Client: The target is the oyster (Ostreidae) Ribonuclease P protein subunit rpr2-like: MRKGVAAVEKRISYLFQLAHLCITSKDVDKDMCRYHVRNLKRISKKNVIRLHPDIKRKLCKHCDLLLYAGITAKVRVSKRPQRAVNVQCIECKSVKKYPCTNPEYKLWIEKCQDGKE

The starting nanobody is: QVQLVESGGGLVQPGGSLRLSCAASGFTFEFYNMAWFRQAPGKEREGVSWLNLLFGRTTYVDSVKDRFTISRHNANNTVYLQMNMLKPEDTAIYYCAASLIINDDYGPDGFDYWGQGTQVTVSS

Where is the site?

Consultant: It spans the target's helical Glu9 to His20 stretch, Ile49 to Lys58, Leu66 to Tyr68 and Tyr105 to Cys112. Numbering is sequential along each chain, not by an antibody scheme. All structures and outcomes here are computed predictions, with no binding measured.

Client: The first trial makes F55L in CDR2 and Y106L in CDR3. The starting design, our baseline, has no reliable pose to supply contacts. Which way does binding move?

Consultant: Downward, by prediction. The variant has no reliable pose either, so contacts cannot explain it.

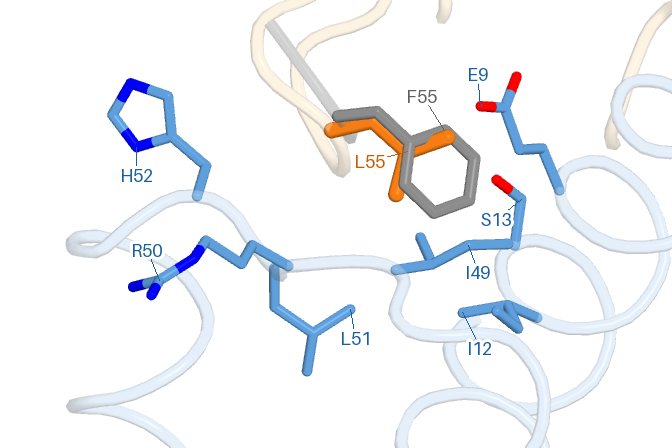
F55L near target Glu9, Ile12, Ile49 and Leu51, with the old side chain gray, the new orange and target residues blue. Throughout, dashed lines are the polar contacts of just the one model drawn; the text goes by what most predictions agree on, which may be fewer bonds.

Client: Next are E30S in CDR1 and D104S in CDR3, again without known contacts. What is the expected effect?

Consultant: They are expected to enhance binding, and become the baseline. A pose emerges: Ser30 grazes target Phe16, Ile55 and Lys58, and Ser104 has a backbone hydrogen bond with target Lys10. Shedding two charges may ease burial, though neither swap is isolated.

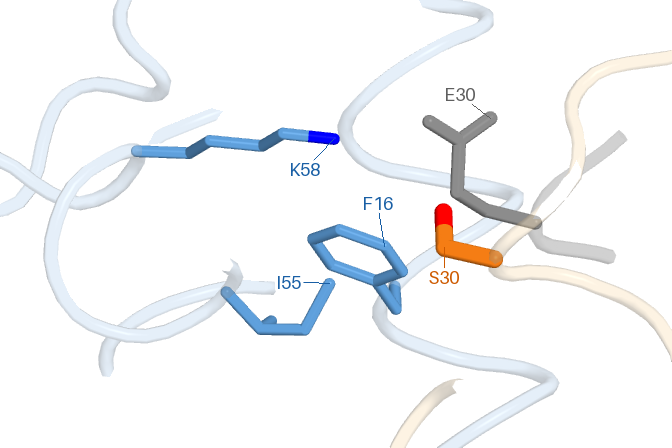
E30S beside target Phe16, Ile55 and Lys58.

Client: Now F31L and F55V. Phe31 rests on target Phe16, Gln17 and His20, and Phe55 on target Glu9, Ile12, Ile49 and Leu51. Is affinity pushed up or down?

Consultant: Far down, in the prediction, and the pose dissolves. Both replacements are hydrophobic but smaller, so perhaps they cannot cover what the rings do.

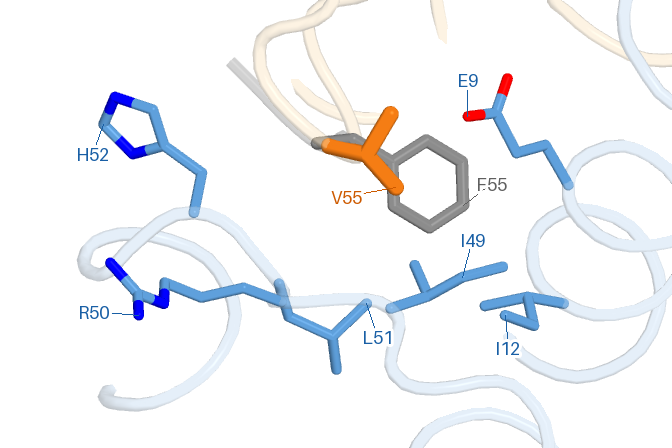
F55V with target Glu9, Ile12, Ile49 and Leu51.

Client: Do L53V and I101P strengthen binding? Leu53 brushes target His52 and Ile55, while Ile101 lies against target Ser13.

Consultant: Yes, predicted binding strengthens, and both are kept. Val53 has the same light contacts, and Pro101 skims target Ser13, Phe16 and Gln17. The pose shifts: binder Thr28 hydrogen-bonds to target Tyr68, binder Phe31 trades target Gln17 for Lys58 and Leu66, and binder Leu54 leaves target Leu51. The benefit may come from this reseating, perhaps with proline stiffening CDR3.

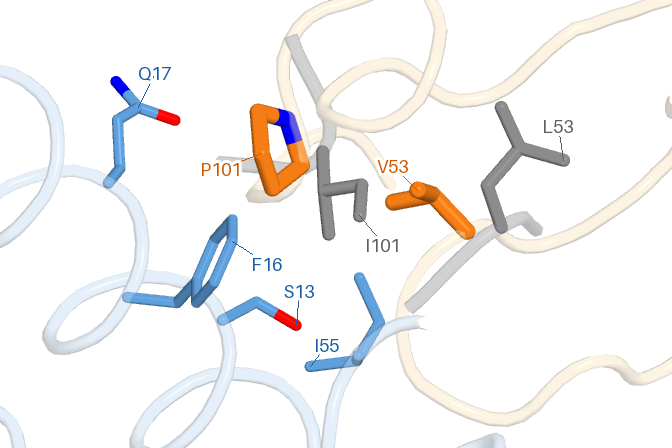
I101P and L53V by target Ser13, Phe16, Gln17 and Ile55, with the old binder laid onto the new pose.

Client: Take L54N with L100H. Leu54 nestles against target Ile12, Ser13, Phe16 and Ile55, with a backbone-to-backbone hydrogen bond to His52. Leu100 leans on target Gln17. Is affinity gained or lost?

Consultant: Much predicted affinity is lost, along with any dependable pose. A polar amide probably suits that largely hydrophobic patch poorly, though His100 may contribute.

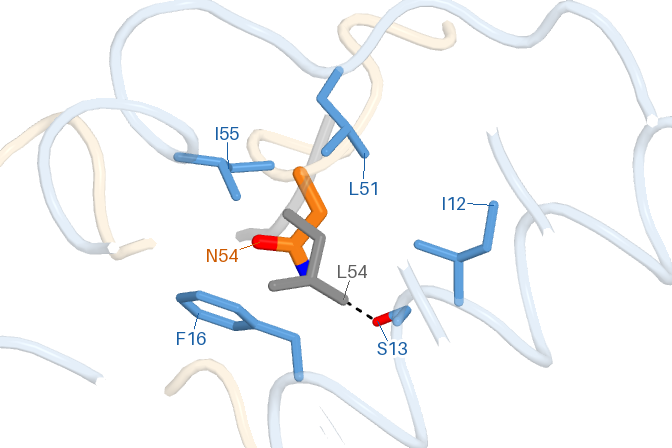
L54N among target Ile12, Ser13, Phe16 and Ile55.

Client: Do L100G and S104L make it stick better? Leu100 contacts target Gln17, and Ser104 now just reaches target Lys10.

Consultant: No, modelled binding is much worse. Gly100 hardly meets Gln17, while Leu104 presses on target Lys10 and Ser13. In a shifted pose, binder Phe31 reaches target Trp108 and binder Arg72 forms a salt bridge with target Asp54. These added contacts don't explain the decline; glycine may loosen the loop.

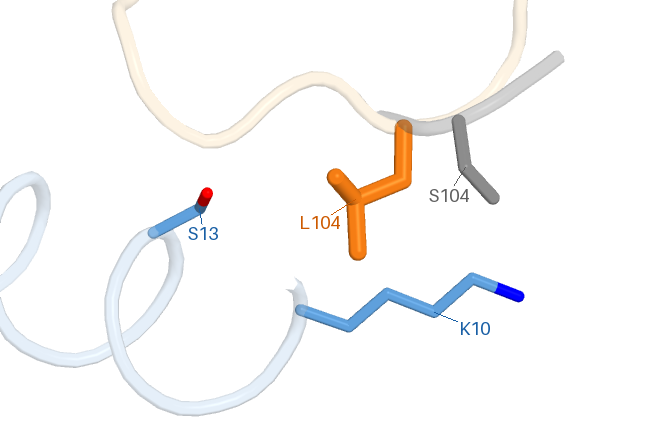
S104L next to target Lys10 and Ser13.

Client: Which direction for F55E with R57T? Phe55 covers target Glu9, Ile12, Ile49 and Leu51, and Arg57 makes a salt bridge with that Glu9.

Consultant: Steeply downward, by prediction, with no settled pose. The pair removes a favorable charge and puts a carboxylate by Glu9 and hydrophobic side chains, and either could hurt.

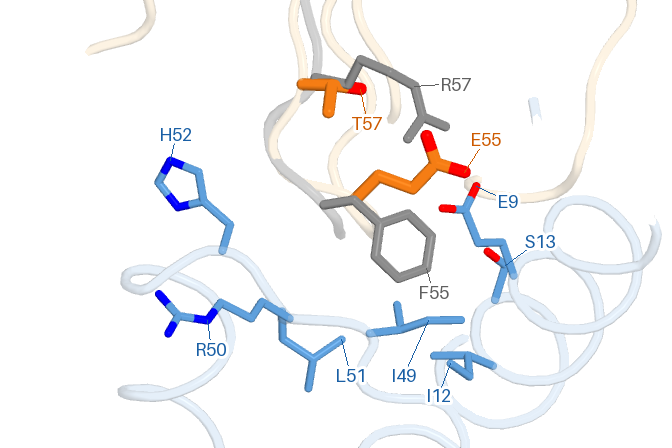
F55E and R57T overlaid on the earlier pose, near target Glu9, Ile12, Ile49 and Leu51.

Client: What should I expect from T28I and V53Y? Thr28 touches and hydrogen-bonds to target Tyr68; Val53 grazes target His52 and Ile55.

Consultant: They are expected to diminish binding greatly. Ile28 contacts target His20 and Tyr68 but cannot keep the hydrogen bond. Tyr53 lies on target His52, Asp54 and Ile55, hydrogen-bonding to Asp54. Meanwhile binder Phe31 loses target Lys58, Leu66 and Tyr68, which plausibly outweighs the gains.

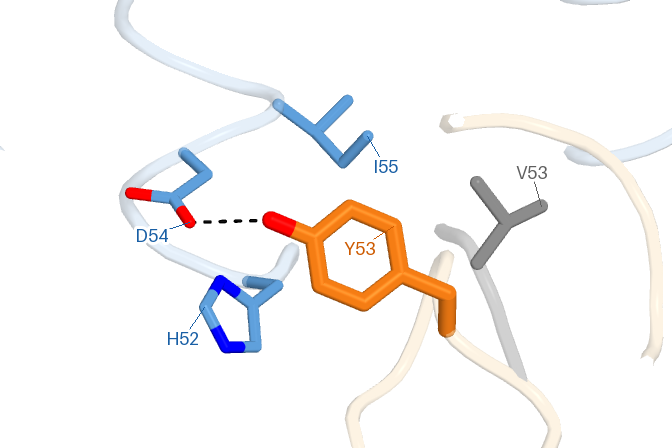
V53Y against target His52, Asp54 and Ile55.

Client: Up or down for F31V with L54A? Phe31 sits among target Phe16, His20, Lys58, Leu66 and Tyr68, and Leu54 shares that Phe16.

Consultant: Sharply down, as computed, and no pose holds. Shrinking both side chains probably leaves the surface around Phe16 poorly filled.

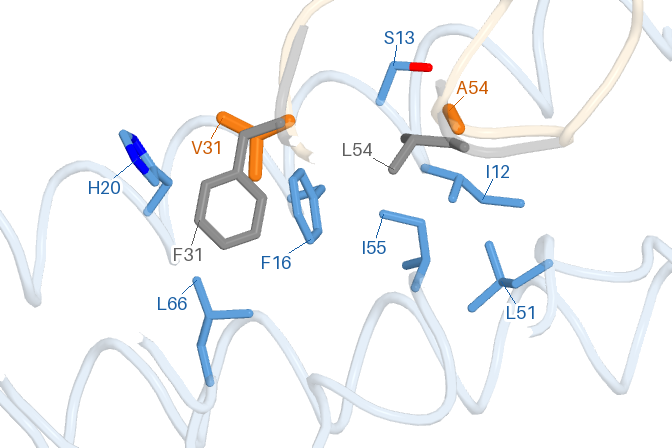
L54A and F31V overlaid on the earlier pose, with target Ile12, Phe16, His20, Ile55 and Leu66.

Client: Do S30N and L54R strengthen it? Ser30 skims target Ile55 and Lys58, while Leu54 rests on target Ile12, Ser13, Phe16 and Ile55.

Consultant: No, predicted binding gets far weaker, without a credible pose. Burying arginine's charge in leucine's place is likely costly; Asn30's share is unknown.

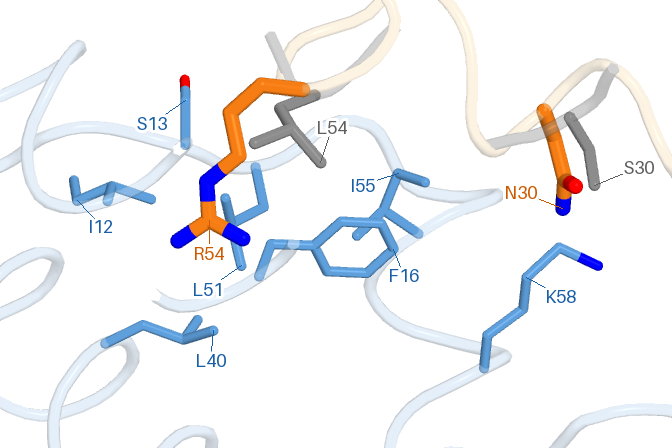
L54R and S30N overlaid on the earlier pose, near target Ile12, Phe16, Ile55 and Lys58.

Client: Does affinity rise or fall with L54Y and G56K? Leu54 occupies that same patch, and Gly56 just meets target His52.

Consultant: The variant loses a great deal of predicted affinity and has no clear pose. Tyrosine may not fit leucine's space, and lysine may crowd the turn where glycine sits.

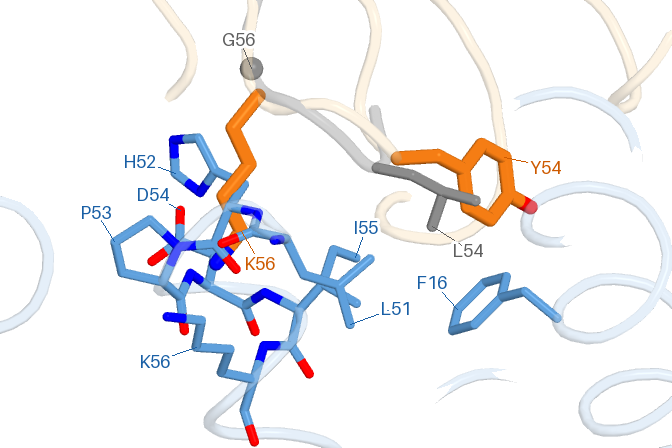
L54Y and G56K overlaid on the earlier pose, beside target Phe16, Leu51, His52 and Ile55.

Client: Would F55K with I102Y stick better? Phe55 lies over target Glu9, Ile12, Ile49 and Leu51. Ile102 contacts target Lys10, Tyr14 and Gln17, with a backbone hydrogen bond to Gln17.

Consultant: No, computed binding is far worse, and the pose is gone. Lysine could complement Glu9 but presumably cannot replace the ring's packing, and Tyr102 may be too bulky against the helix.

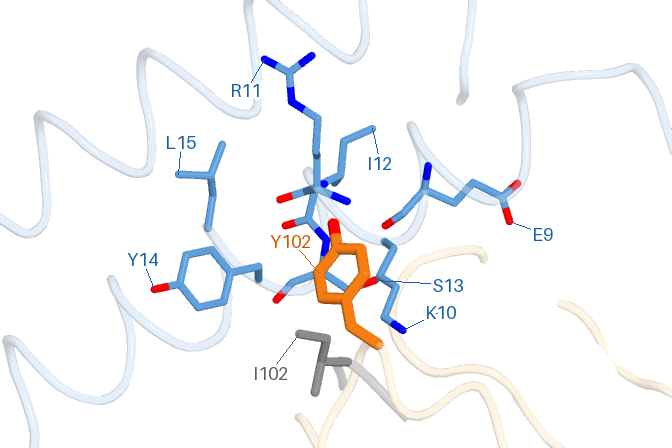
I102Y overlaid on the earlier pose, along target Lys10, Ser13 and Tyr14.

Client: Which way with L54T and P101Y? Leu54 contacts target Ile12, Ser13, Phe16 and Ile55; Pro101 brushes target Ser13, Phe16 and Gln17.

Consultant: Strongly downward, the prediction says, with no trustworthy pose. Threonine is shorter and more polar than leucine, while tyrosine adds bulk and removes proline's restraint. Either might be responsible.

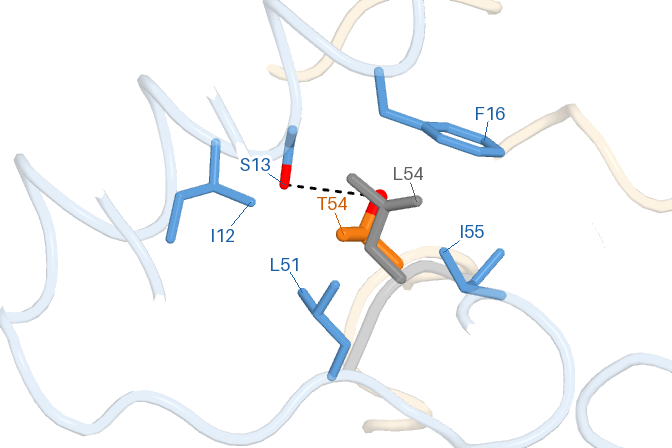
L54T among target Ile12, Ser13, Phe16 and Ile55.

Client: What is expected of T28N and L100P? Thr28 hydrogen-bonds to target Tyr68, and Leu100 rests on target Gln17.

Consultant: They are expected to enhance binding, and join the baseline. Asn28 touches target Tyr68 and Trp108, now hydrogen-bonding to Trp108. Pro100 only grazes Gln17, and binder Ile102 loses its backbone bond to that residue. The amide's reach or a stiffer CDR3 may compensate. Since glycine also grazes Gln17, loop shape may matter more at position 100 than contact.

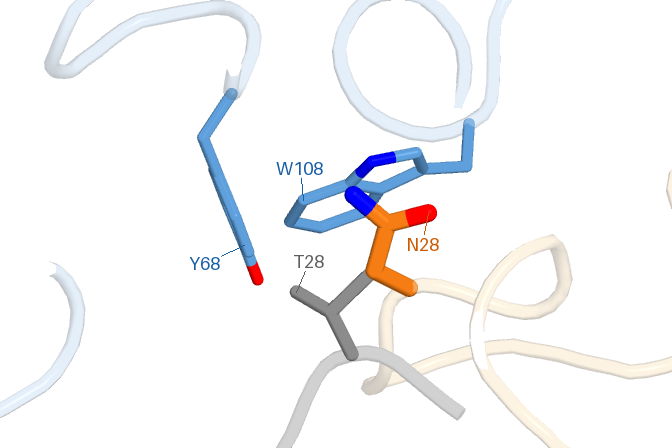
T28N with target Tyr68 and Trp108.

Client: Up or down for S30I and R57Y? Ser30 lightly meets target Ile55 and Lys58, and Arg57 pairs with target Glu9.

Consultant: Down, as modelled. Ile30 packs against target Asp54 and Lys58, Tyr57 touches and hydrogen-bonds to Glu9, and binder Arg72 gains a salt bridge to target Asp54. A neutral hydrogen bond may be a poor substitute for Arg57's charge pair, or isoleucine may dislike its charged neighbors.

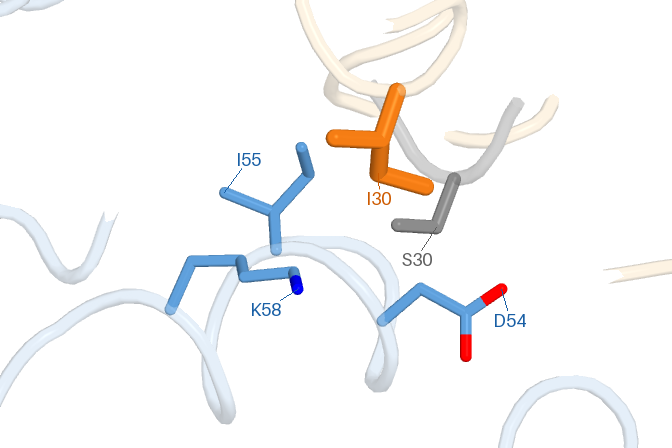
S30I near target Asp54, Ile55 and Lys58.

Client: Do N28T and L54F strengthen binding? Asn28 contacts target Tyr68 and Trp108. Leu54 now rests on target Ser13, Phe16 and Ile55, keeping its backbone bond to His52.

Consultant: No, predicted binding weakens greatly, and the pose vanishes. Thr28 supports a pose in earlier baselines, so suspicion falls on Phe54. Hydrophobicity alone seems insufficient without leucine's shape.

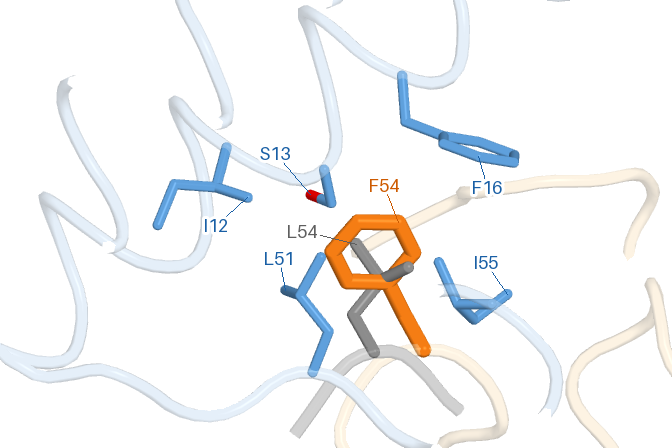
L54F among target Ile12, Ser13, Phe16 and Ile55.

Client: Is affinity gained or lost with N28F and F55N? Asn28 hydrogen-bonds to target Trp108, and Phe55 covers target Glu9, Ile12, Ile49 and Leu51.

Consultant: Predicted affinity falls a long way, leaving no reliable pose. Phe28 cannot make that side-chain hydrogen bond, and Asn55 probably covers the hydrophobic patch poorly.

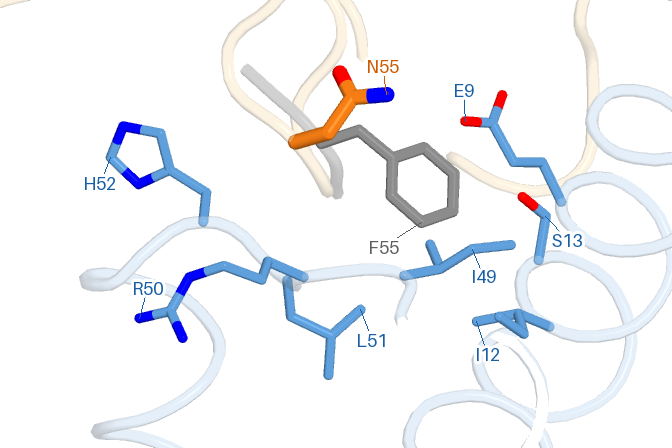
F55N overlaid on the earlier pose, by target Glu9, Ile12, Ile49 and Leu51.

Client: Which design is best overall?

Consultant: The one carrying T28N, E30S, L53V, L100P, I101P and D104S: QVQLVESGGGLVQPGGSLRLSCAASGFNFSFYNMAWFRQAPGKEREGVSWLNVLFGRTTYVDSVKDRFTISRHNANNTVYLQMNMLKPEDTAIYYCAASPPINSDYGPDGFDYWGQGTQVTVSS

It is predicted to bind far better than the start, with moderate confidence in its interface.

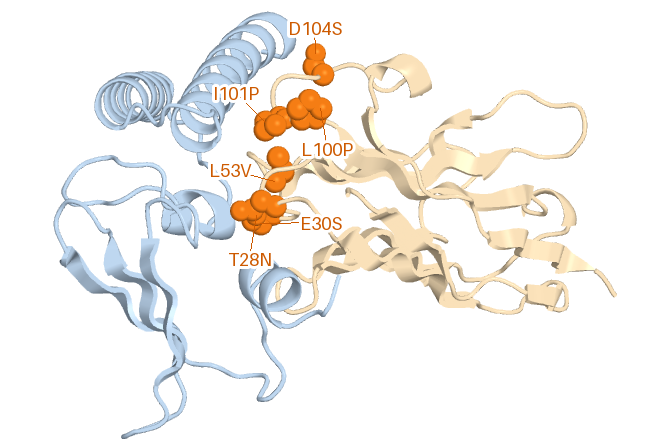
The final complex, target pale blue and binder pale orange, with side chains differing from the start as orange spheres.

Client: What does this target want from a binder?

Consultant: The predictions favor a closely fitted hydrophobic center: binder Phe31 against target Phe16, His20, Lys58, Leu66 and Tyr68; binder Leu54 against target Ser13, Phe16 and Ile55, its backbone bonded to His52; and binder Phe55 over target Glu9, Ile12, Ile49 and Leu51. Every variant replacing one of these lacks a reliable pose, though swaps always come paired, so individual blame is inferred.

Around that center, they favor Arg57 for its charge pair with target Glu9, Asn28 for its hydrogen bond to target Trp108, serines at 30 and 104, and compact Val53. In CDR3 they favor prolines at 100 and 101, the latter against target Phe16, and Ile102 on target Tyr14 and Gln17. The framework also participates, with Asn74, Ala75 and Asn77 meeting target Asp54, Tyr105 and Trp108 respectively.

They disfavor charge, polarity or altered size at the center, and bulk at the rim that adds contacts while unseating Phe31.